The target is a Nudix hydrolase domain-containing protein from Pentapetalae.

Target sequence: MENLPLGYRPNVGVCLINSDDQVFVASRLNVPGAWQMPQGGIEEGEEPKLAAIRELREETGIVSAEIIAEVPNWLTYDFPPAVKTKVNRLWGGEWHGQAQKWFLMRLTKDESEVNLATGEAEPEFSEWKWATPEEVIEQAVDYKRPTYEEVMKHFKPYFINEQSAKCKSTKW

Starting nanobody, numbered sequentially along its chain: QLQLVESGGGLVQAGGSMRLSCAASRNFGGGPVGWHRQAPGKQRELVAKILNGKPSYADSVKGRFTISRDNTKNTVYLQMNSLKVEDTAVYYCAALDFSRLQNYWGQGTQVTVSS

The two are predicted to dock like this:
């Protein structure tokens, strides 16, 4: 895995947007209020782009989406300190967290494909919603928030409707 | 949930050999997988692990124990040679599932090395 930082597990994340430049987020099963963008591990020998498509399908049922941009570097976040301490004690390691490749994907059909219980994998999410980029960052768990800030910073130029709306409609 | 089932333990004479097996109910989850042991009155300790296809060992077993993995059967093995009385312990199969941030443990299998 090219340029993967030591002690980080390879992972992908998907920033999925609709025609209104709103972002797909879902709440983790059995963790109320834990809103996040779809994400998951890269399997052995799997290309990051293919992992992103697979994880989106497995977690949400969505297949009608296209990749329009990606963050060029791995973005890392550390596990919560208590988790990191336990993992390293048990495995004698230098584990820090996850390294993620992030992709901007645009929905090419309506949201009727959404199915959080596809049967392809164990369900990850209990509910979903569209959120603004600001809401995505605000509602993220604290150890993931810096990653989400960097993701939105990289993808901001591709949110043309949001930029246009901000310039043209400073009002509601 | 990931279930881990150990087999292969028992009584063996010092200098002898024994092979432990651990079958998983599904893919191990991309993190380290391996063996811990707990001798009477001692803390559980890591014995051997495989991560990204690379084995590593505790100093006390290096050169005598070999860990291997059969990905097609979701099984990990511990070959134990030149066994010593101090190797007597309950051996636990373990795996870290990075997607769920959880460690999974088998119920353990007793290995007793007699002099």
């Amino acid at each position: 895995m090219e340029n993967l930082p030591l002690g980080y597990r390879p992972n992908v994340g998907v920033c999925l947007i609709n025609s209104d430049d709103q972002v797909f987020v879902a709440s983790r099963l059995n963790v109320p209020g834990a809103w996040q963008m779809p994400q998951g591990g890269i399997e052995e020998g799997e290309e990051p782009k293919l992992a992103a498509i697979r994880e989106l399908r497995e977690e949400t049922g969505i297949v009608s989406a296209e990749i329009i941009a990606e963050v060029p570097n791995w973005l890392t976040y550390d596990f919560p300190p208590a988790v990191k301490t336990k993992v390293n004690r048990l495995w004698g390691g230098e584990w820090h967290g996850q390294a993620q490749k992030w992709f901007l994907m645009r929905l090419t059909k309506d949201e009727s494909e959404v199915n959080l219980a596809t049967g392809e994998a164990e369900p990850e999410f209990s509910e979903w919603k569209w959120a603004t980029p600001e809401e995505v960052i605000e509602q993220a768990v604290d150890y993931k928030r810096p990653t989400y800030e960097e993701v939105m910073k990289h993808f901001k130029p591709y949110f043309i409707n949001e930029q246009s709306a901000k310039c043209k409609s400073t009002k509601w | 949930q990931l279930q881990l089932v150990e087999s292969g333990g028992g009584l063996v004479q010092a200098g002898g050999s024994m092979r432990l097996s651990c079958a998983a109910s599904r893919n191990f989850g991309g993190g380290p997988v391996g063996w811990h042991r707990q001798a009477p009155g001692k803390q559980r300790e890591l014995v051997a692990k495989i991560l990204n296809g690379k084995p590593s060992y505790a100093d006390s077993v290096k050169g005598r124990f070999t860990i291997s993995r059969d990905n097609t059967k979701n099984t990990v093995y511990l070959q134990m040679n030149s066994l010593k009385v101090e190797d007597t312990a309950v051996y636990y199969c373990a795996a870290l599932d990075f997607s769920r941030l959880q460690n999974y443990w088998g119920q353990g299998t007793q290995v007793t090395v007699s002099s």

All structures and binding outcomes here are computed predictions, not experimental measurements.

The L51F/R100K variant is predicted to bind about as tightly as the starting design. In the binder's CDR2, Leu51 rests against target Trp95, and phenylalanine keeps that contact while also reaching target Arg9. In CDR3, Arg100 only grazes target Glu122, and lysine grazes neighboring Pro123 instead. Binder Pro32 also picks up target Trp95, but the added contact brings no clear benefit, so the starting design remains the running best.

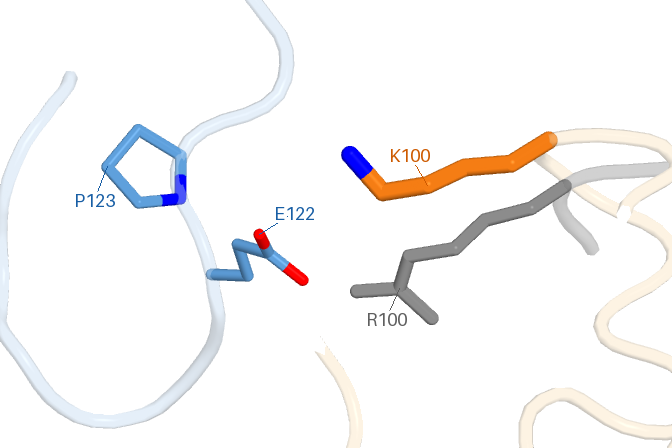
R100K beside target Glu122 and Pro123, with the old side chain in gray, the new one in orange and target residues in blue. Dashes in these pictures mark polar contacts in a single prediction; the discussion ignores those that don't recur across predictions.

If P32L/G53A is made, binding is likely to be better. Pro32 in CDR1 touches target Trp91, whereas leucine spans both Trp91 and Trp95, a natural match between a hydrophobic side chain and aromatic rings. In CDR2, Gly53 has no lasting contact, but alanine meets target Glu44. Binder Gly29 also gains a backbone hydrogen bond to target Arg9, and binder Lys49 bonds to the backbone of target Gly92. Either swap could be responsible, and both enter the running best.

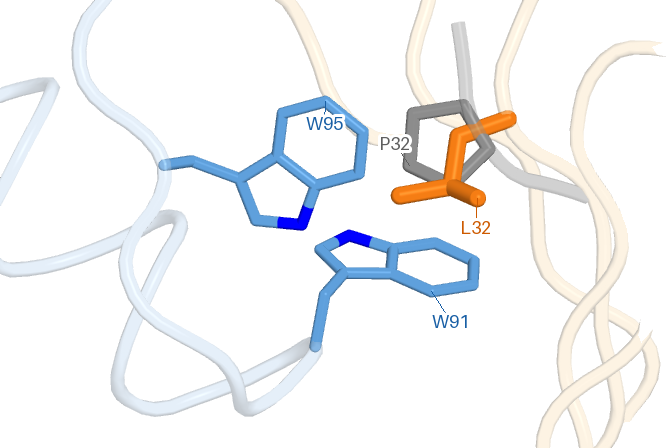
P32L with target Trp91 and Trp95, the old binder superimposed on the new pose.

Our model suggests that N52M has little effect on recognition of the target. Asn52 in CDR2 lies loosely beside target Pro10 and the loop from Ile42 to Glu44. The longer, nonpolar methionine settles against Pro10 and Glu44, but closer contact alone seems insufficient, and the swap is not kept.

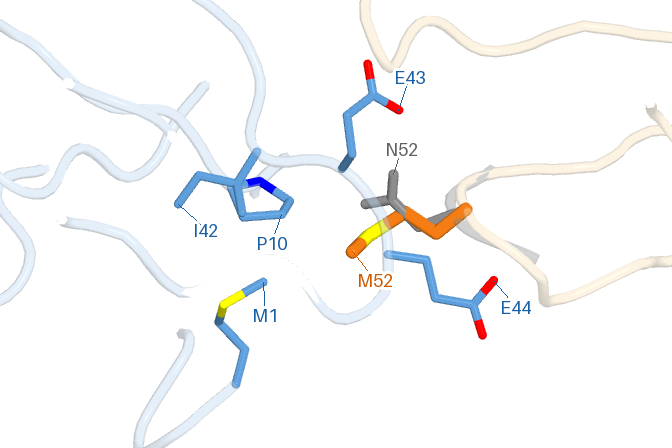
N52M with target Met1, Pro10, Ile42, Glu43 and Glu44.

Applied to the running best, A95Y is predicted to be binding-neutral. Ala95 in CDR3 only brushes target Trp91, and the much larger tyrosine does no more. An aromatic ring needs the right orientation to stack, and this position apparently does not provide it. Alanine stays.

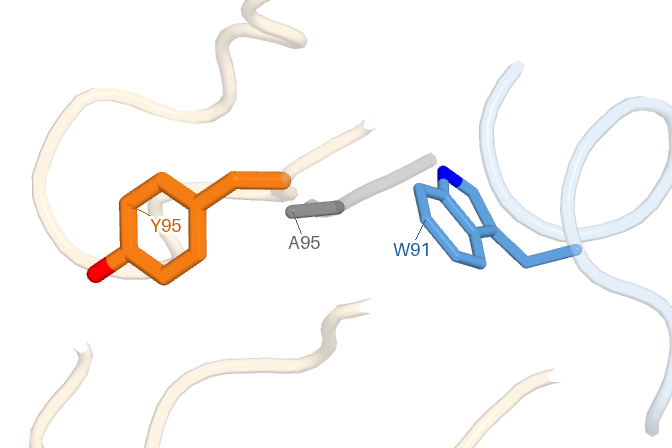
A95Y with target Trp91.

For A53R, the computed result is essentially unaltered binding. Arginine lies against target Glu44, just as Ala53 does. Although the charges are opposite, no salt bridge appears, which may be why the longer side chain adds nothing. The running best is unchanged.

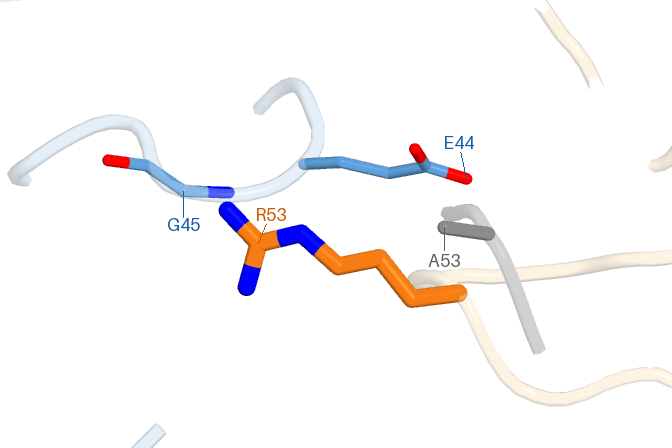
A53R with target Glu44 and Gly45.

The G34H variant is predicted to bind far less tightly than the running best. Gly34 in CDR1 lightly touches target Trp91, and with histidine there the binder can no longer be placed reliably on the target. There are thus no trustworthy new contacts to read, but a plausible inference is that glycine leaves room that a ring would block. Glycine is retained.

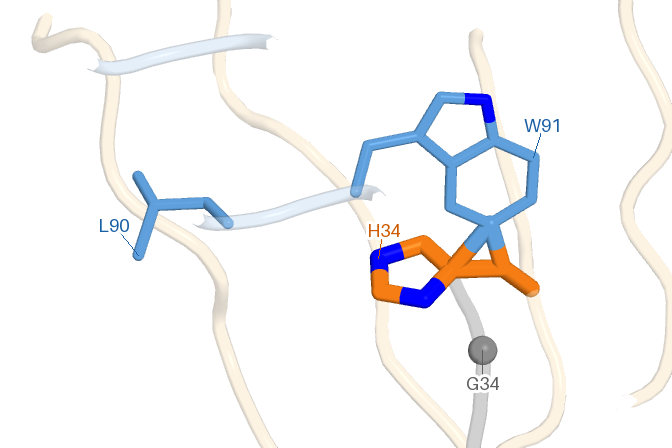
G34H with target Leu90 and Trp91.

With L32K/A94S, binding is expected to be poorer. Lys32 still touches target Trp91 and Trp95, and Ser94 in CDR3 meets Trp91 as alanine does, but binder Lys49 loses its hydrogen bond to the backbone of target Gly92. Both swaps bring polar groups to a largely nonpolar surface, where shedding their water is probably costly. Their separate effects are unknown, and neither is kept.

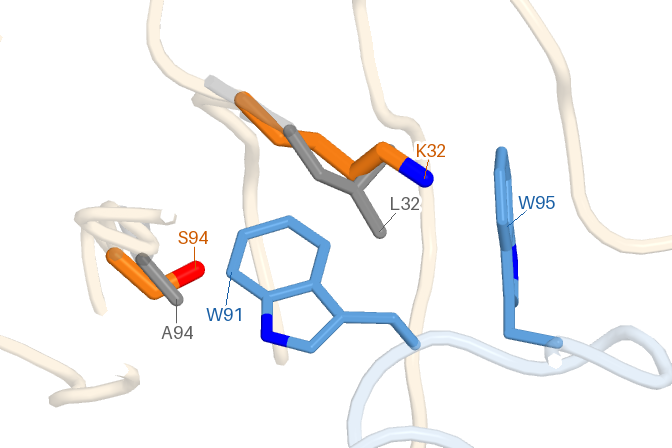
L32K/A94S with target Trp91 and Trp95.

The model suggests that L96F enhances recognition of the target. Leu96 in CDR3 contacts the helical target residues Val87 and Trp91. Phenylalanine holds these and extends to Phe79 and Val83, while binder Leu101 gains contact with target Pro80. The broad ring seems to cover this hydrophobic patch more fully. Because the swap is made alone, it earns the credit, and it joins the running best.

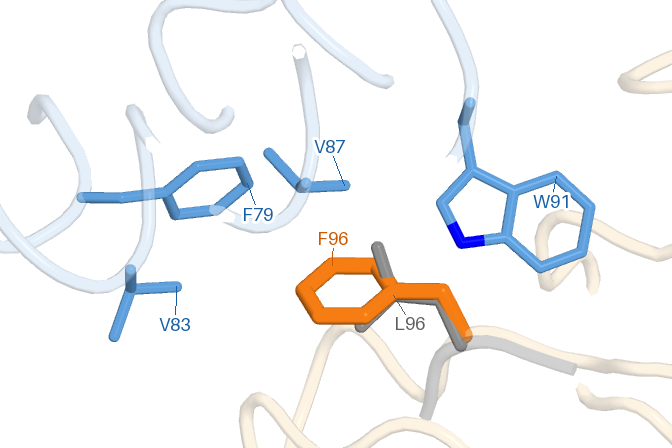
L96F with target Phe79, Val83, Val87 and Trp91.

Applied to the running best, G34W/N103W is predicted to disfavor binding strongly. Beforehand, Gly34 skims target Trp91, and Asn103 in CDR3 hydrogen-bonds to the same residue. With both changed to tryptophan, no dependable binding arrangement emerges. Crowding at position 34 would agree with the G34H result, although replacing Asn103 may also hurt. Both swaps are dropped.

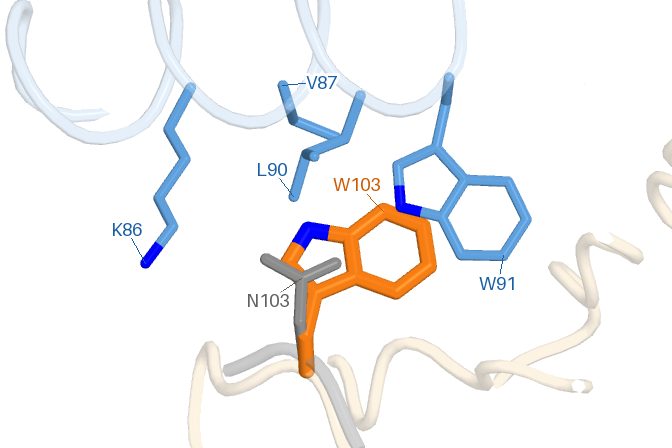
N103W with target Lys86, Val87, Leu90 and Trp91, the variant superimposed on the earlier design's pose.

For S99W, the computed result is weaker binding. Ser99 in CDR3 makes a backbone hydrogen bond to target Arg28. Tryptophan gives this up and leans on target Gln39 and Gln98, while binder Leu51 gains contact with target Arg9. A bulky, mostly nonpolar ring is probably a poor exchange for a hydrogen bond in such polar surroundings, and the swap is discarded.

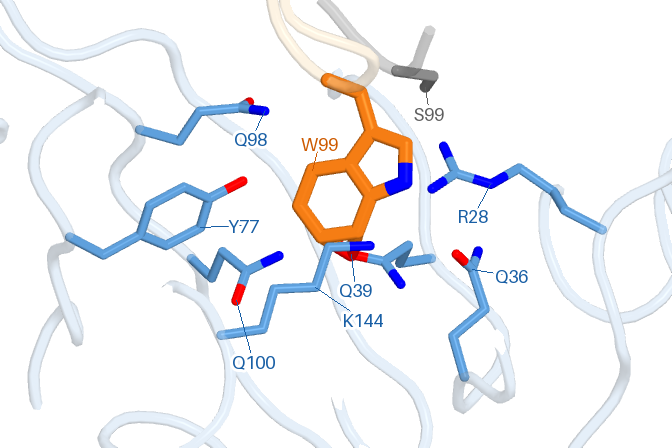
S99W among target residues including Arg28, Gln39 and Gln98.

The F96Y variant is predicted to bind less tightly than the running best. Tyrosine keeps target Val87 and Trp91 but loses Phe79 and Val83, the very residues that phenylalanine brings into reach. Binder Leu101 and Trp105 also lose target Pro80 and Leu90, respectively, and a new hydrogen bond from binder Arg100 to the backbone of target Glu122 does not compensate. The hydroxyl seems ill suited to this hydrophobic patch, so Phe96 stays.

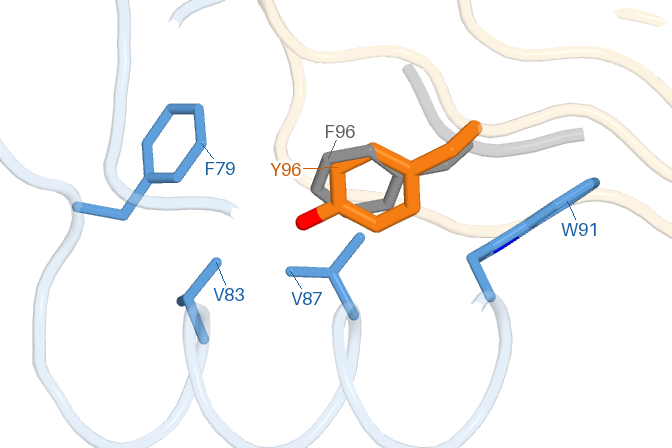
F96Y with target Phe79, Val83, Val87 and Trp91.

If N27Y is made, binding is expected to be comparable. Asn27 in CDR1 hardly reaches target Glu43, whereas tyrosine forms a hydrogen bond with it. Such a bond may merely replace those that both groups would make with water. The swap is not carried forward.

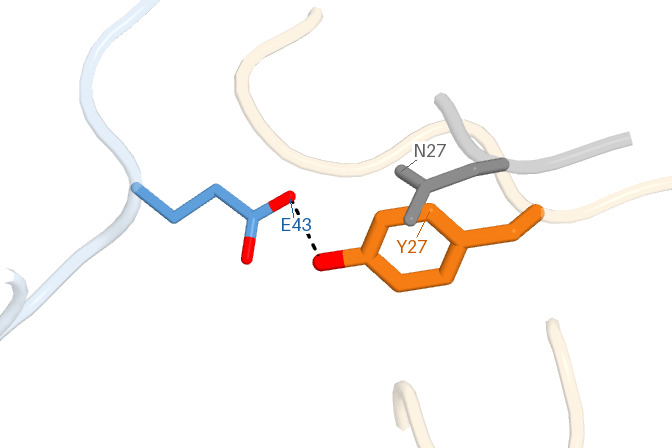
N27Y with target Glu43.

Our model suggests that G30T/N52L improves recognition of the target. Gly30 in CDR1 offers only a backbone hydrogen bond to target Arg9. Threonine preserves it, adds a side-chain bond to Arg9 and fits against target Gly41 and Glu43. Leu52 turns the loose contact of asparagine into firmer contact with target Pro10, Glu43 and Glu44, and binder Leu51 now reaches target Arg9. The neutral N52M result hints that threonine matters more, but neither swap is tested alone. Both pass into the running best.

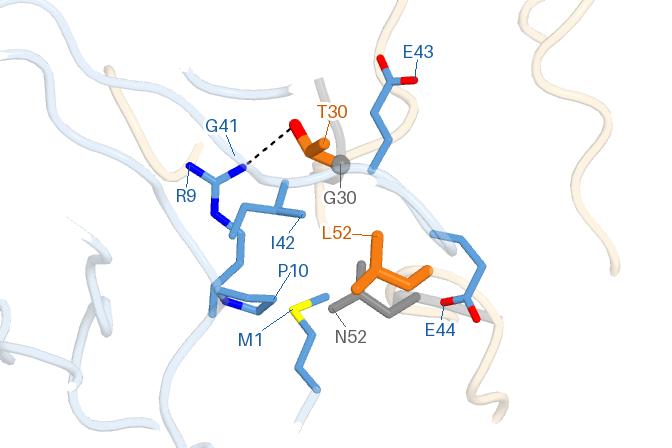
G30T/N52L with target residues including Arg9, Pro10 and Gly41 through Glu44.

Applied to the running best, T30S/F98Q is predicted to weaken binding greatly. Ser30 touches target Gly41 and Ile42 but, despite its hydroxyl, lacks threonine's hydrogen bonds to Arg9. In CDR3, Phe98 lies against target Arg9, Phe79, Trp95 and Gln98. Its glutamine replacement keeps Arg9 and makes a backbone hydrogen bond to target Gln98, yet loses the aromatic partners. Binder Lys49, Leu52 and Phe96 also let go of target Gly92, Glu43 and Trp91, respectively. Together the swaps appear to loosen much of the interface, and neither is adopted.

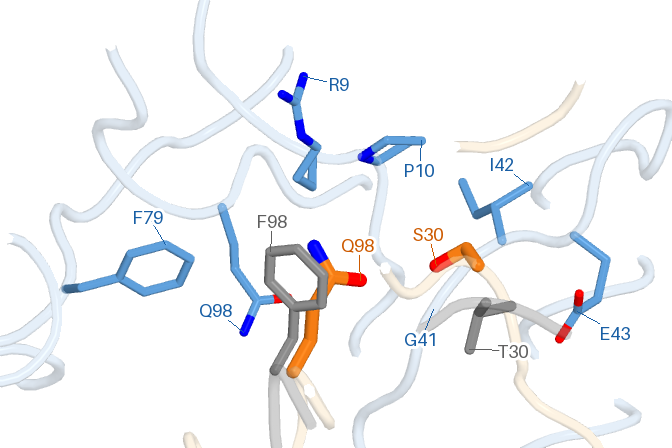
T30S/F98Q with target residues including Arg9, Gly41, Ile42, Phe79 and Gln98.

For S99D, the computed result is tighter binding. Aspartate retains serine's backbone hydrogen bond to target Arg28, and adds a salt bridge with target Arg9 and hydrogen bonds to target Gln39 and Gln98. There are costs: it sits near the like charge of target Glu124, and binder Arg100 loses its salt bridge to that residue. Even so, a compact carboxylate seems to satisfy these polar neighbors in a way that tryptophan cannot. Asp99 becomes part of the running best.

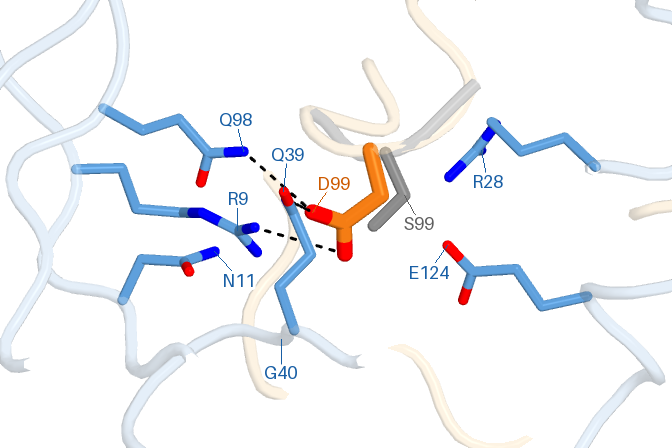
S99D among target residues including Arg9, Arg28, Gln39, Gln98 and Glu124.

The T30H/R100N variant is predicted to bind less tightly than the running best. His30 keeps the backbone bond to target Arg9 and the contact with Gly41, but loses threonine's side-chain bond and its contact with Glu43. Arg100 hydrogen-bonds to the backbone of target Pro123 while lying near the positive target Arg28, whereas asparagine merely brushes Arg28. The lost bonds may outweigh both the relief of repulsion and a contact gained between binder Phe98 and target Gln98. The pair is set aside.

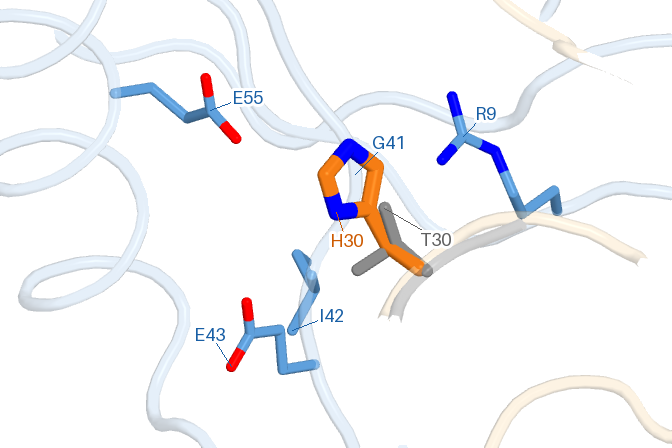
T30H with target Arg9, Gly41, Ile42, Glu43 and Glu55.

If L51R/L101V is made, binding is expected to be much poorer. Arg51 keeps target Trp95 but loses leucine's contact with target Arg9, perhaps because the positive charges repel. In CDR3, the shorter Val101 holds target Phe79 and Val83 but misses Pro80. Binder Thr30 loses its backbone bond to target Arg9, and binder Lys49 and Leu52 part from target Gly92 and Glu43, respectively. New contacts from binder Asp99 to target Asn11, and from binder Arg100 to target Arg28 and Glu124, do not make up for this. The blame cannot be divided, and both leucines stay.

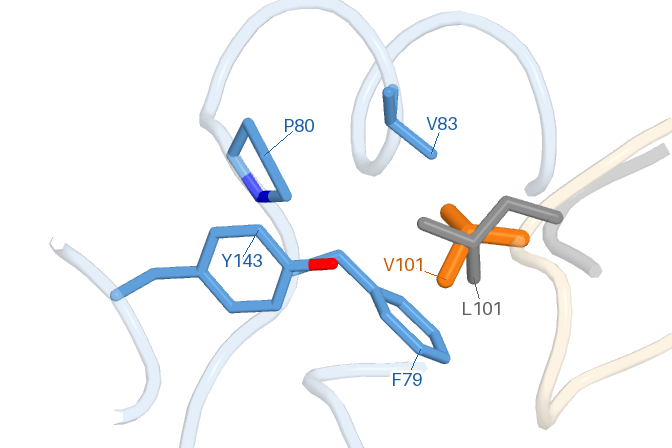
L101V with target Phe79, Pro80, Val83 and Tyr143.

The model suggests that K54S leaves recognition of the target about the same. Neither lysine nor serine at this CDR2 position makes a persistent contact, so removing the charge presumably changes little at the interface. The swap is not kept.

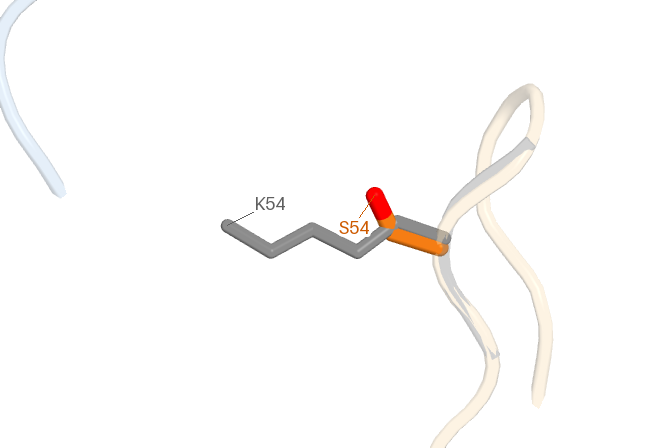
K54S, with no target residue near enough to be drawn.

The best design overall carries G30T/P32L/N52L/G53A/L96F/S99D. It is predicted to bind far better than the starting nanobody, and its interface is modelled with confidence.

Its sequence: QLQLVESGGGLVQAGGSMRLSCAASRNFGTGLVGWHRQAPGKQRELVAKILLAKPSYADSVKGRFTISRDNTKNTVYLQMNSLKVEDTAVYYCAAFDFDRLQNYWGQGTQVTVSS

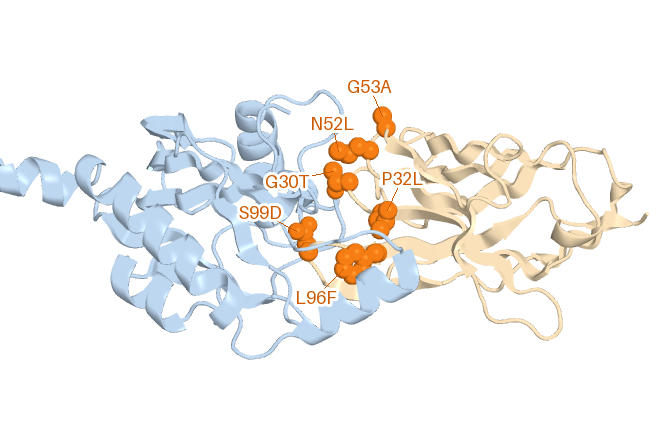
The whole final complex, with the target in pale blue, the binder in pale orange and side chains that differ from the start as orange spheres.

The predictions favor a binder that covers the target's hydrophobic surface around Phe79, Val87, Leu90, Trp91 and Trp95. On the binder, this means phenylalanine at 96 in preference to leucine or tyrosine. Nonpolar Leu32, Leu51, Ala94, Phe98 and Leu101 also appear suitable, though their evidence comes from paired swaps. Binder His36, Leu46, Lys49, Asn103 and Trp105 surround target Leu90 and Trp91 with close contacts and hydrogen bonds, but none is varied alone.

Around target Arg9, the predictions favor compact polar side chains on the binder: aspartate at 99 for a salt bridge and nearby hydrogen bonds, and probably threonine at 30. Binder Leu52 and Ala53 extend the interface onto the acidic target loop at Glu43 and Glu44, although an added hydrogen bond or positive charge beside that loop brings no clear gain.

The changes to avoid, according to the predictions, are bulk in place of binder Gly34, a large ring at 99, and polar or charged groups facing the hydrophobic surface. Extra contact is not enough by itself, and the favored side chains match their part of the target in both size and chemistry.